Fitting a nanobody to the charged and greasy face of Imm1

The site on the bacterial immunity protein Imm1 posed a problem of mixed chemistry. Acidic side chains lay among aromatic and aliphatic ones, spread over strands and loops. A binder had to cover the greasy groups without stranding charges away from water. Here the binder was a 122-residue nanobody, numbered sequentially along its chain, as is the target. All structures and binding effects were computed rather than measured, and may be mistaken.

Target sequence: MIVYEFNGKKECNNLIELQEVLKHRSKGNSNEFELRTELEYPFLTILIKEELACVHYFKDENDCGHYAYTDNNGLEEEYVIFNIGSENAESEISKELVIPVEQAYIAAIDFFETCEMSKRMKWFEL

Starting nanobody: DVQLVESGGGSVQAGGSLRLSCAASGRGFYIFKFAWFRQAPGKEREFVVAILMGDGSTSYADSVKGRFTISVDNAKDTVYLQMNSLKPEDTAVYYCAARVLGYGSTRLRTYWGLGTQVTVSS

Predicted structure:
Amino acid sequence: MIVYEFNGKKECNNLIELQEVLKHRSKGNSNEFELRTELEYPFLTILIKEELACVHYFKDENDCGHYAYTDNNGLEEEYVIFNIGSENAESEISKELVIPVEQAYIAAIDFFETCEMSKRMKWFEL
Amino acid sequence: DVQLVESGGGSVQAGGSLRLSCAASGRGFYIFKFAWFRQAPGKEREFVVAILMGDGSTSYADSVKGRFTISVDNAKDTVYLQMNSLKPEDTAVYYCAARVLGYGSTRLRTYWGLGTQVTVSS
């Protein structure tokens, strides 16, 4: 599996390598990860800012994707600012689509093993 | 933009039933959550019930648990509120709300209906 991030890419052949790469952070304690196989689909994207994440799964080319979501994450702010596309570009994401970073690691582990959405969290289909 | 249109309000005797409907219309959106709120004269608007579209999970205010049931028709972007065992205290204007994600957006927005009157007489 190839994991893309703001500052490069890494081939991960096991969960240890995957979990090590996912701890990488760039400017502003942020990163954007894209987990890919040899196939164009499926793939998983993970935005991280500090202890918060946004996870988006793409099943195939006709799918607008699935967001991991929560209805109770304790956030008071209506949105969270993430870096998307580059470490210098910012975008607002509504708190309902924001999960704890530990849940993003779970989603990545399950995707690495199955190429599917983790069954250990809720997904909102677009 | 998304428009919400409620229907099914009216007058009933205590112990009766009503079914409210709320249809969402527009283009280029995904509905994250439907909710019903109500406002009695001279009172603040209060939460009644919500349904999360991702897994169908529901949350009810304590005052309506066991009497009210929310349901959805995904094919028609329509939410329903079945109100049974109605009490005079249920008299209010009932508002539909939707928490909505536009195509290509990462920001959810809340849209409100204009409301439908429910009157329960003793």
């Amino acid at each position: 599996m190839i994991v893309y991030e703001f500052n490069g890419k890494k081939e991960c052949n096991n969960l240890i390598e995957l979990q090590e790469v996912l701890k990488h952070r760039s400017k502003g304690n942020s990163n954007e990860f894209e987990l890919r196989t040899e196939l164009e689909y499926p793939f998983l994207t993970i935005l991280i800012k500090e202890e918060l994440a946004c996870v988006h799964y793409f099943k195939d080319e006709n799918d607008c994707g699935h967001y991991a979501y929560t209805d109770n994450n304790g956030l008071e702010e209506e949105y969270v600012i993430f870096n998307i596309g580059s470490e210098n570009a910012e975008s607002e994401i509504s708190k309902e689509l924001v999960i704890p970073v530990e849940q993003a690691y779970i989603a990545a582990i399950d995707f690495f093993e199955t190429c599917e959405m983790s069954k250990r969290m809720k997904w909102f289909e677009l | 933009d998304v428009q919400l249109v409620e229907s099914g309000g009216g007058s009933v005797q205590a112990g009766g039933s009503l079914r409210l409907s709320c249809a969402a219309s527009g283009r280029g959106f995904y509905i994250f959550k439907f909710a019903w709120f109500r406002q009695a004269p001279g009172k603040e608007r209060e939460f009644v019930v919500a349904i999360l579209m991702g897994d169908g999970s529901t949350s009810y205010a304590d005052s309506v648990k066991g009497r009210f049931t929310i349901s959805v028709d995904n094919a028609k972007d329509t939410v329903y509120l079945q109100m049974n065992s109605l009490k005079p205290e249920d008299t209010a204007v009932y508002y539909c709300a939707a928490r909505v994600l536009g195509y290509g957006s990462t920001r959810l927005r809340t849209y409100w209906g204009l409301g439908t009157q429910v009157t329960v007489s003793s």

In the starting model, the nanobody's CDR1 loop rested on the target's Tyr69, Phe124 and Leu126, CDR2 reached Tyr69, Asp71 and Lys122, and CDR3 ran along Glu92 through Glu96. Each candidate was compared with the baseline, the best design up to that point.

The first candidate combined Y30I in CDR1 with R99Y in CDR3 and came out behind in the prediction. The binder's Tyr30 had lain against the target's Phe124 and Leu126, while Arg99 formed salt bridges with Glu78 and Glu96. The variant could not be placed reliably, but losing a positive charge beside those acids was a plausible cost.

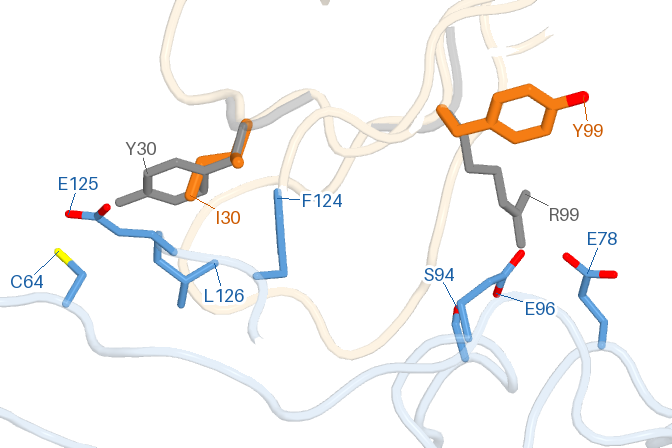
Y30I and R99Y, overlaid on the earlier pose near Glu78, Glu96, Phe124 and Leu126, with old side chains gray, new ones orange and target residues blue. In every panel, a dashed line is a polar contact in that particular model; the description keeps to bonds found in a majority of the models.

With D55Y in CDR2 and L108F in CDR3, predicted affinity decreased sharply. The binder's Asp55 had hydrogen-bonded to the target's Tyr69 and paired with Lys122, a charge pairing that tyrosine cannot supply. Leu108 had touched the target's Ser94 and Glu96. No dependable pose emerged to show which replacement mattered.

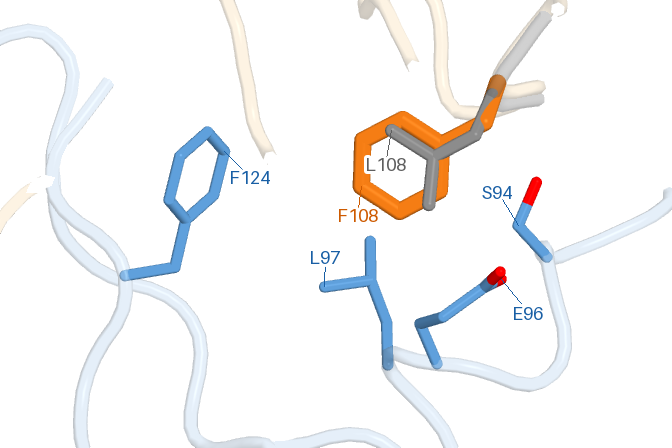
L108F beside the target's Ser94, Glu96, Leu97 and Phe124.

Pairing D55Y with L101V in CDR3 also left the candidate far behind in the prediction, its position uncertain. The binder's Leu101 had only grazed the target's Tyr67, Leu97, Phe124 and Leu126. Suspicion therefore fell on the shared replacement and its lost salt bridge.

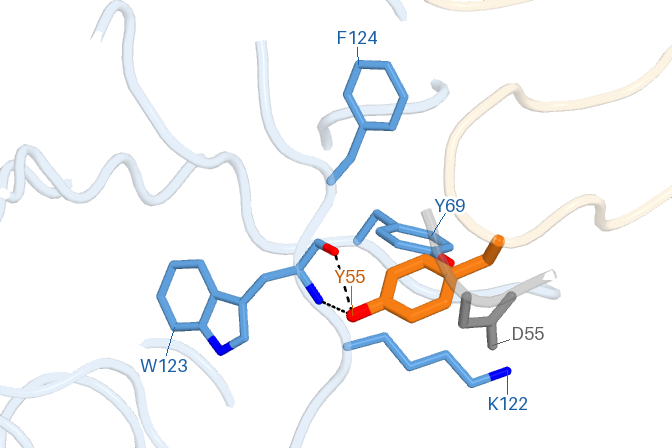
D55Y near the target's Tyr69 and Lys122.

I31L in CDR1 and R107S in CDR3 brought a large decrease in predicted affinity. The binder's Ile31 had just brushed the target's Phe124, whereas Arg107 lay against Glu92 and formed a salt bridge with it. The new contacts were unresolved, but serine has neither the reach nor the charge for that role.

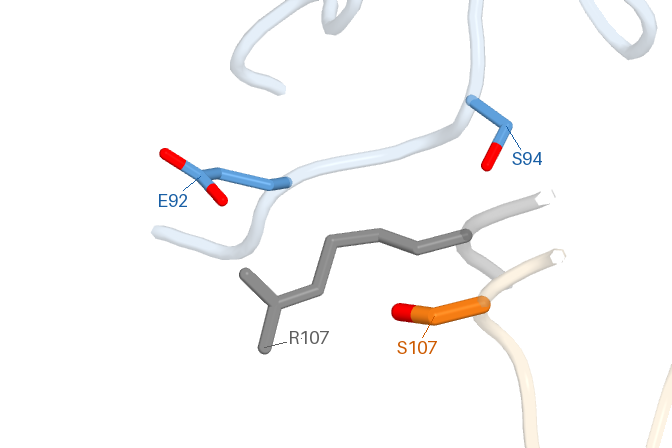
R107S with the target's Glu92 and Ser94.

The candidate carrying Y30H, R99K and L108F came out ahead in the prediction. The binder's His30 kept contact with the target's Leu126 but let go of Phe124. Lys99 retained the salt bridge to Glu96, though not to Glu78, and Asp55 lost its backbone hydrogen bond to Tyr69. Phe108, however, preserved the leucine's contacts, including a backbone hydrogen bond to Ser94, and extended to the target's Leu97 and Phe124. That extra hydrophobic coverage may have outweighed the losses, although no replacement was tested alone. All three entered the baseline.

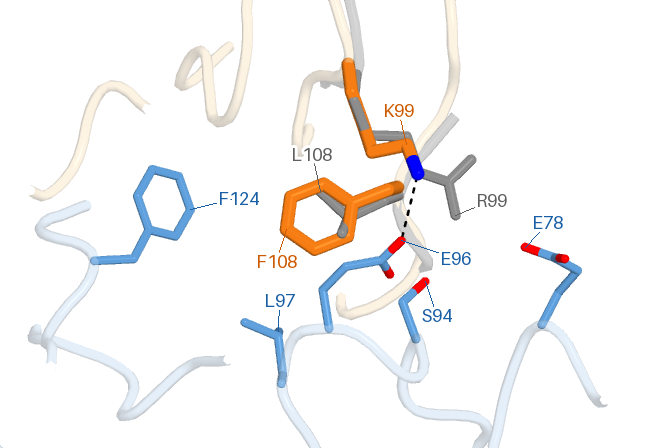
L108F and R99K among the target's Glu78, Ser94, Glu96, Leu97 and Phe124.

Predicted affinity fell steeply with F32H in CDR1 and D55E, and the model gave no trustworthy arrangement. The binder's Phe32 had contacted the target's Tyr69, Glu96 and Phe124, a partly aromatic setting that may suit a more polar ring poorly. Glutamate kept the charge of Asp55 but lengthened the side chain, possibly upsetting its fit with the target's Lys122.

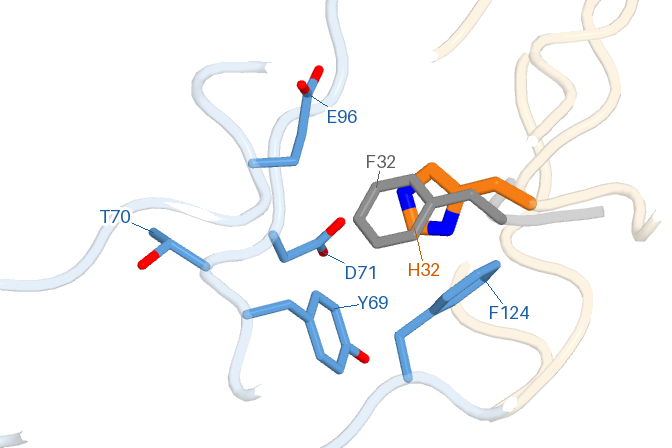
F32H near the target's Tyr69, Glu96 and Phe124.

Next, K33Y in CDR1 with R107S finished well behind in the prediction, without a settled pose. The binder's Lys33 had been in marginal contact with the target's Asp71, and Arg107 now touched Tyr79 as well as pairing with Glu92. Both replacements removed a positive charge near an acid, and a second setback involving R107S suggested that the arginine mattered.

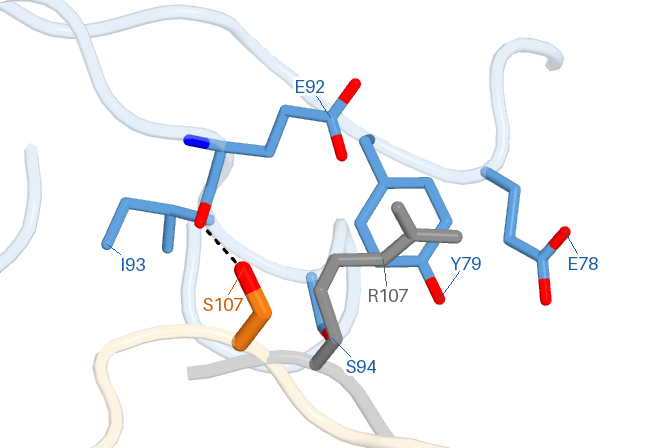
R107S beside the target's Tyr79 and Glu92.

I31V and F32V together lowered predicted affinity greatly. Both shortened CDR1 side chains, and the binder's placement became unclear. Since Ile31 had scarcely met the target, the likelier cost was losing the ring that spanned the target's Tyr69 and Phe124.

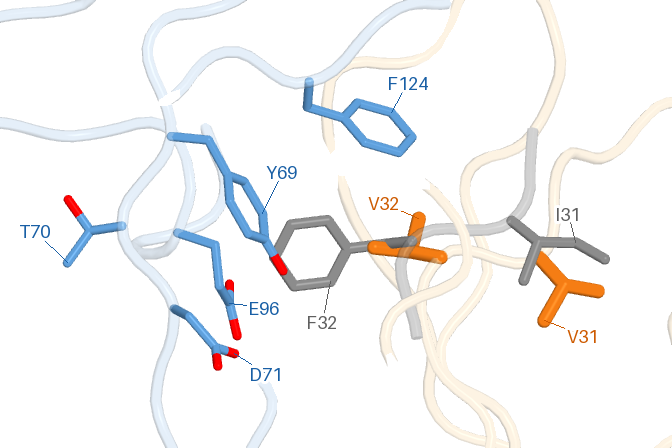
F32V and I31V near the target's Tyr69, Glu96 and Phe124.

In CDR2, L52F with G54R put the candidate far behind in the prediction. The binder's Leu52 had rested on the target's Asp71, and Gly54 had skimmed Tyr69 and Trp123. Added bulk might have crowded this region, though no reliable structure was available to confirm it.

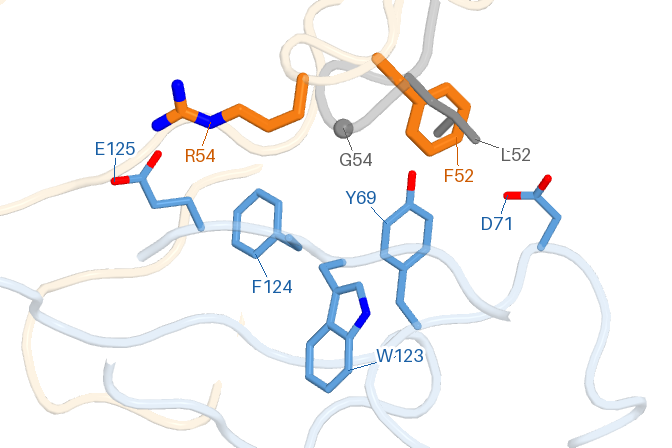
G54R and L52F by the target's Tyr69, Asp71 and Trp123.

For G54H and S57G, both in CDR2, predicted affinity decreased. The binder's His54 gained a hydrogen bond to the backbone of the target's Trp123 and touched Glu125. Meanwhile, position 57 lost its faint contact with the target's Lys122, and Asp55 stopped packing against that lysine. A new hydrogen bond was not enough, perhaps because the loop fitted less well around it.

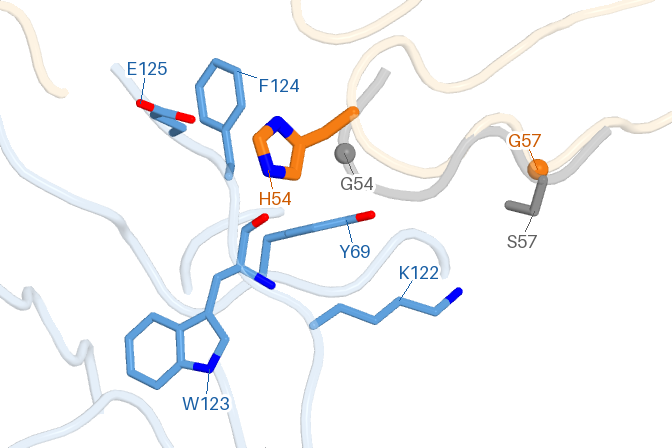
G54H and S57G near the target's Lys122, Trp123 and Glu125.

G54Y and S57F, at the same positions, came out a long way behind in the prediction. Large rings replaced small residues that had only lightly met the target's Tyr69, Trp123 and Lys122. Crowding was again a reasonable guess, but the pose was too uncertain to tell.

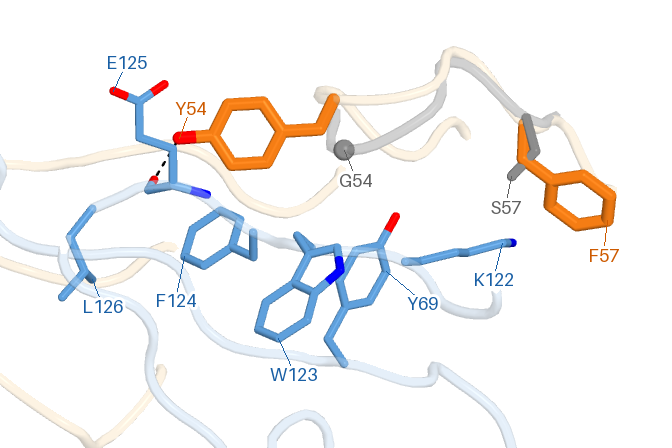
G54Y and S57F alongside the target's Tyr69, Lys122 and Trp123.

Combining H30I with L52F caused a large drop in predicted affinity and left the complex poorly defined. The binder gave up a ring against the target's Leu126 and gained one at the position facing Asp71. Each new side chain had already appeared in a losing pair, so either could have been responsible.

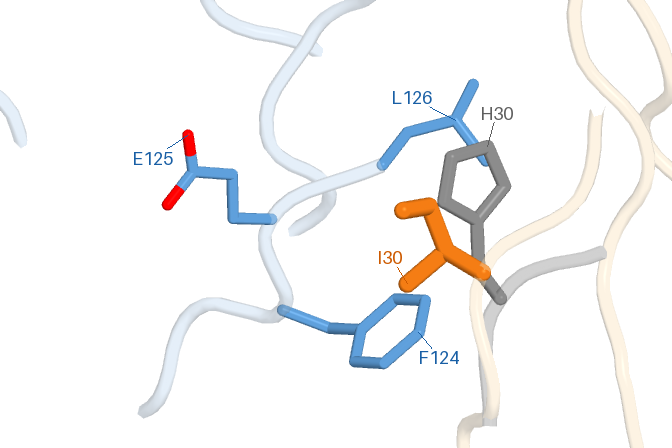
H30I near the target's Phe124 and Leu126.

With M53L and G54A in CDR2, predicted affinity increased. Neither methionine nor leucine at binder position 53 made steady target contact, but Ala54 settled against the target's Tyr69, which glycine had hardly reached. Arg107 also gained a hydrogen bond to the target's Ser94, while Asp55 lost its packing against Lys122. A methyl group may have filled a small gap, though an indirect effect of Leu53 remained possible. Both replacements were carried forward.

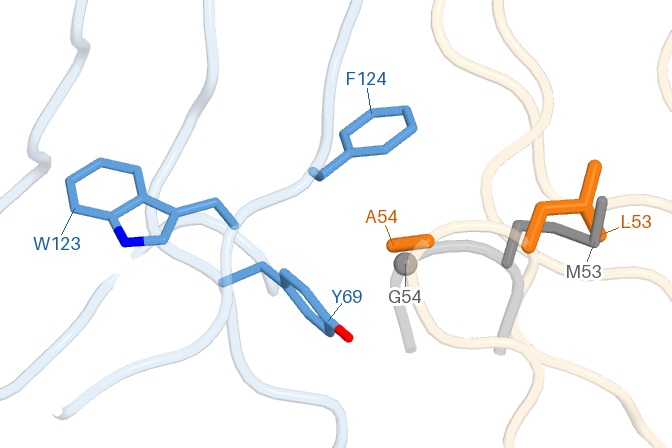
G54A and M53L near the target's Tyr69, Trp123 and Phe124.

H30F and L52V came out ahead in the prediction and joined the baseline. The binder's Phe30 met the target's Leu126, as histidine had, but offered a more hydrophobic face. Val52 kept contact with the target's Asp71 and added Tyr69 despite being shorter than leucine. Either change could have improved the packing.

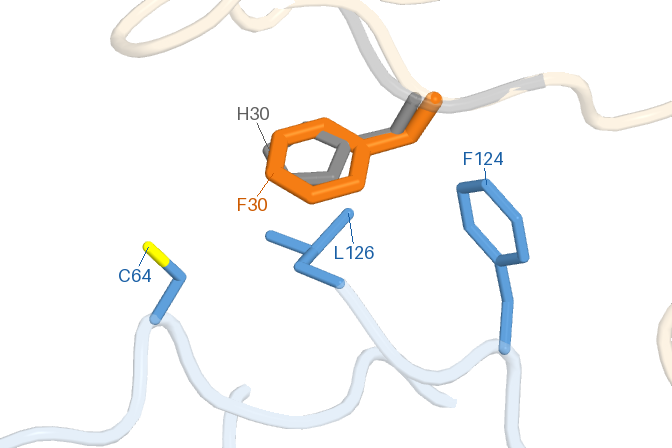
H30F with the target's Cys64, Phe124 and Leu126.

F30M, I31M and F108D together decreased predicted affinity markedly, leaving no credible pose. The methionines replaced the binder's ring against the target's Leu126 and its light touch on Phe124. F108D looked the harshest change, since it put an acid near the target's Glu96 and removed the ring covering Leu97 and Phe124.

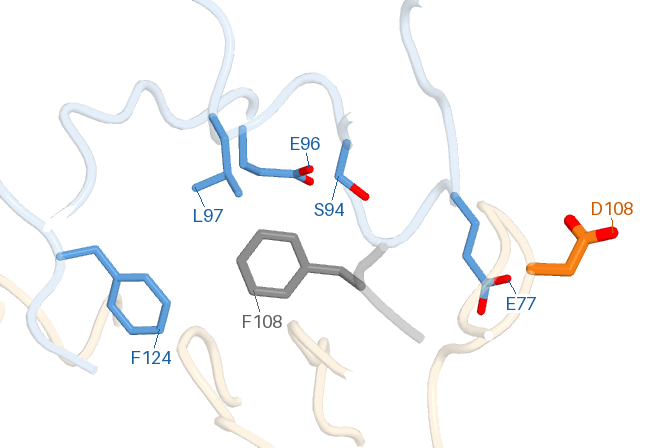
F108D overlaid on the earlier pose beside the target's Glu96, Leu97 and Phe124.

F32Y with D55A landed far behind in the prediction. The binder's Phe32 had been nestled among the target's Tyr69, Asp71, Glu96 and Phe124, where an added hydroxyl might not fit. Alanine could not reproduce Asp55's hydrogen bond to Tyr69 or salt bridge to Lys122. Without a firm pose, these explanations could not be separated.

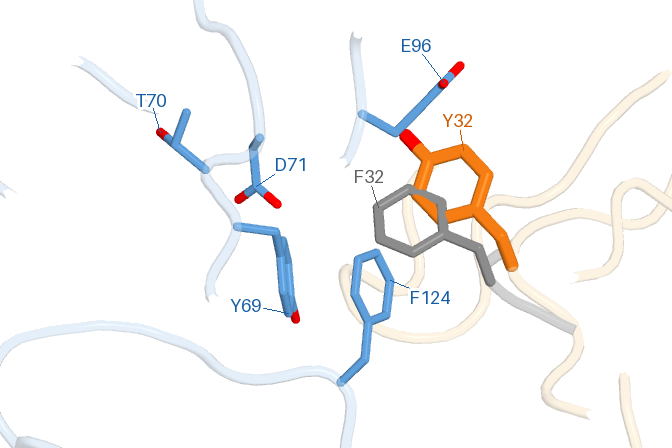
F32Y among the target's Tyr69, Asp71, Glu96 and Phe124.

The best design was therefore the baseline reached with H30F and L52V. It carried Y30F, L52V, M53L, G54A, R99K and L108F relative to the start, and came out far ahead of it in the prediction, with a confidently modelled interface.

Final nanobody: DVQLVESGGGSVQAGGSLRLSCAASGRGFFIFKFAWFRQAPGKEREFVVAIVLADGSTSYADSVKGRFTISVDNAKDTVYLQMNSLKPEDTAVYYCAAKVLGYGSTRFRTYWGLGTQVTVSS

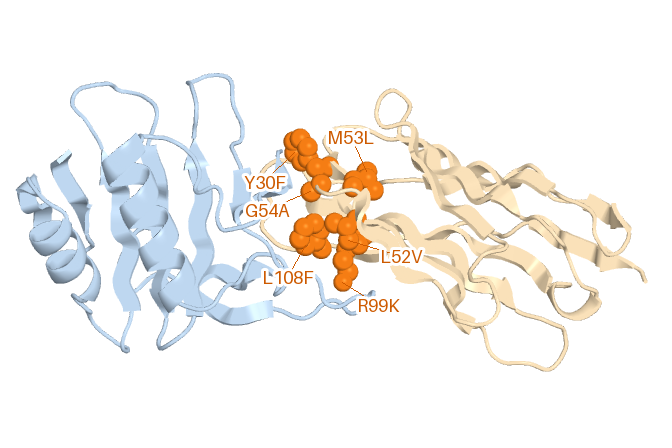
The whole final complex, with the target pale blue, the binder pale orange and side chains that differ from the start as orange spheres.

For this target, the predictions favored aromatic coverage surrounded by matched charges. On the binder, that meant phenylalanine at 30 against the target's Leu126, at 32 against Tyr69 and Phe124, and at 108 against Leu97 and Phe124. Compact Val52 and Ala54 suited the space around the target's Tyr69. The binder's Asp55 paired with the target's Lys122, while its Lys33, Lys99, Arg107 and Arg109 paired with Asp71, Glu96, Glu92 and Glu77, respectively. Backbone hydrogen bonds tied binder positions 106 and 108 to the target's Ser94, and framework residues Phe37 and Trp112 covered the target's Leu75.

The predictions disfavored candidates that removed the binder's positive charge at 33, 99 or 107, replaced Asp55 or Phe32, lost the ring at 30, enlarged position 52, went beyond alanine at 54 or put an acid at 108. Because replacements always came in groups, these preferences were inferences from combinations, best supported where the same pattern recurred with different partners.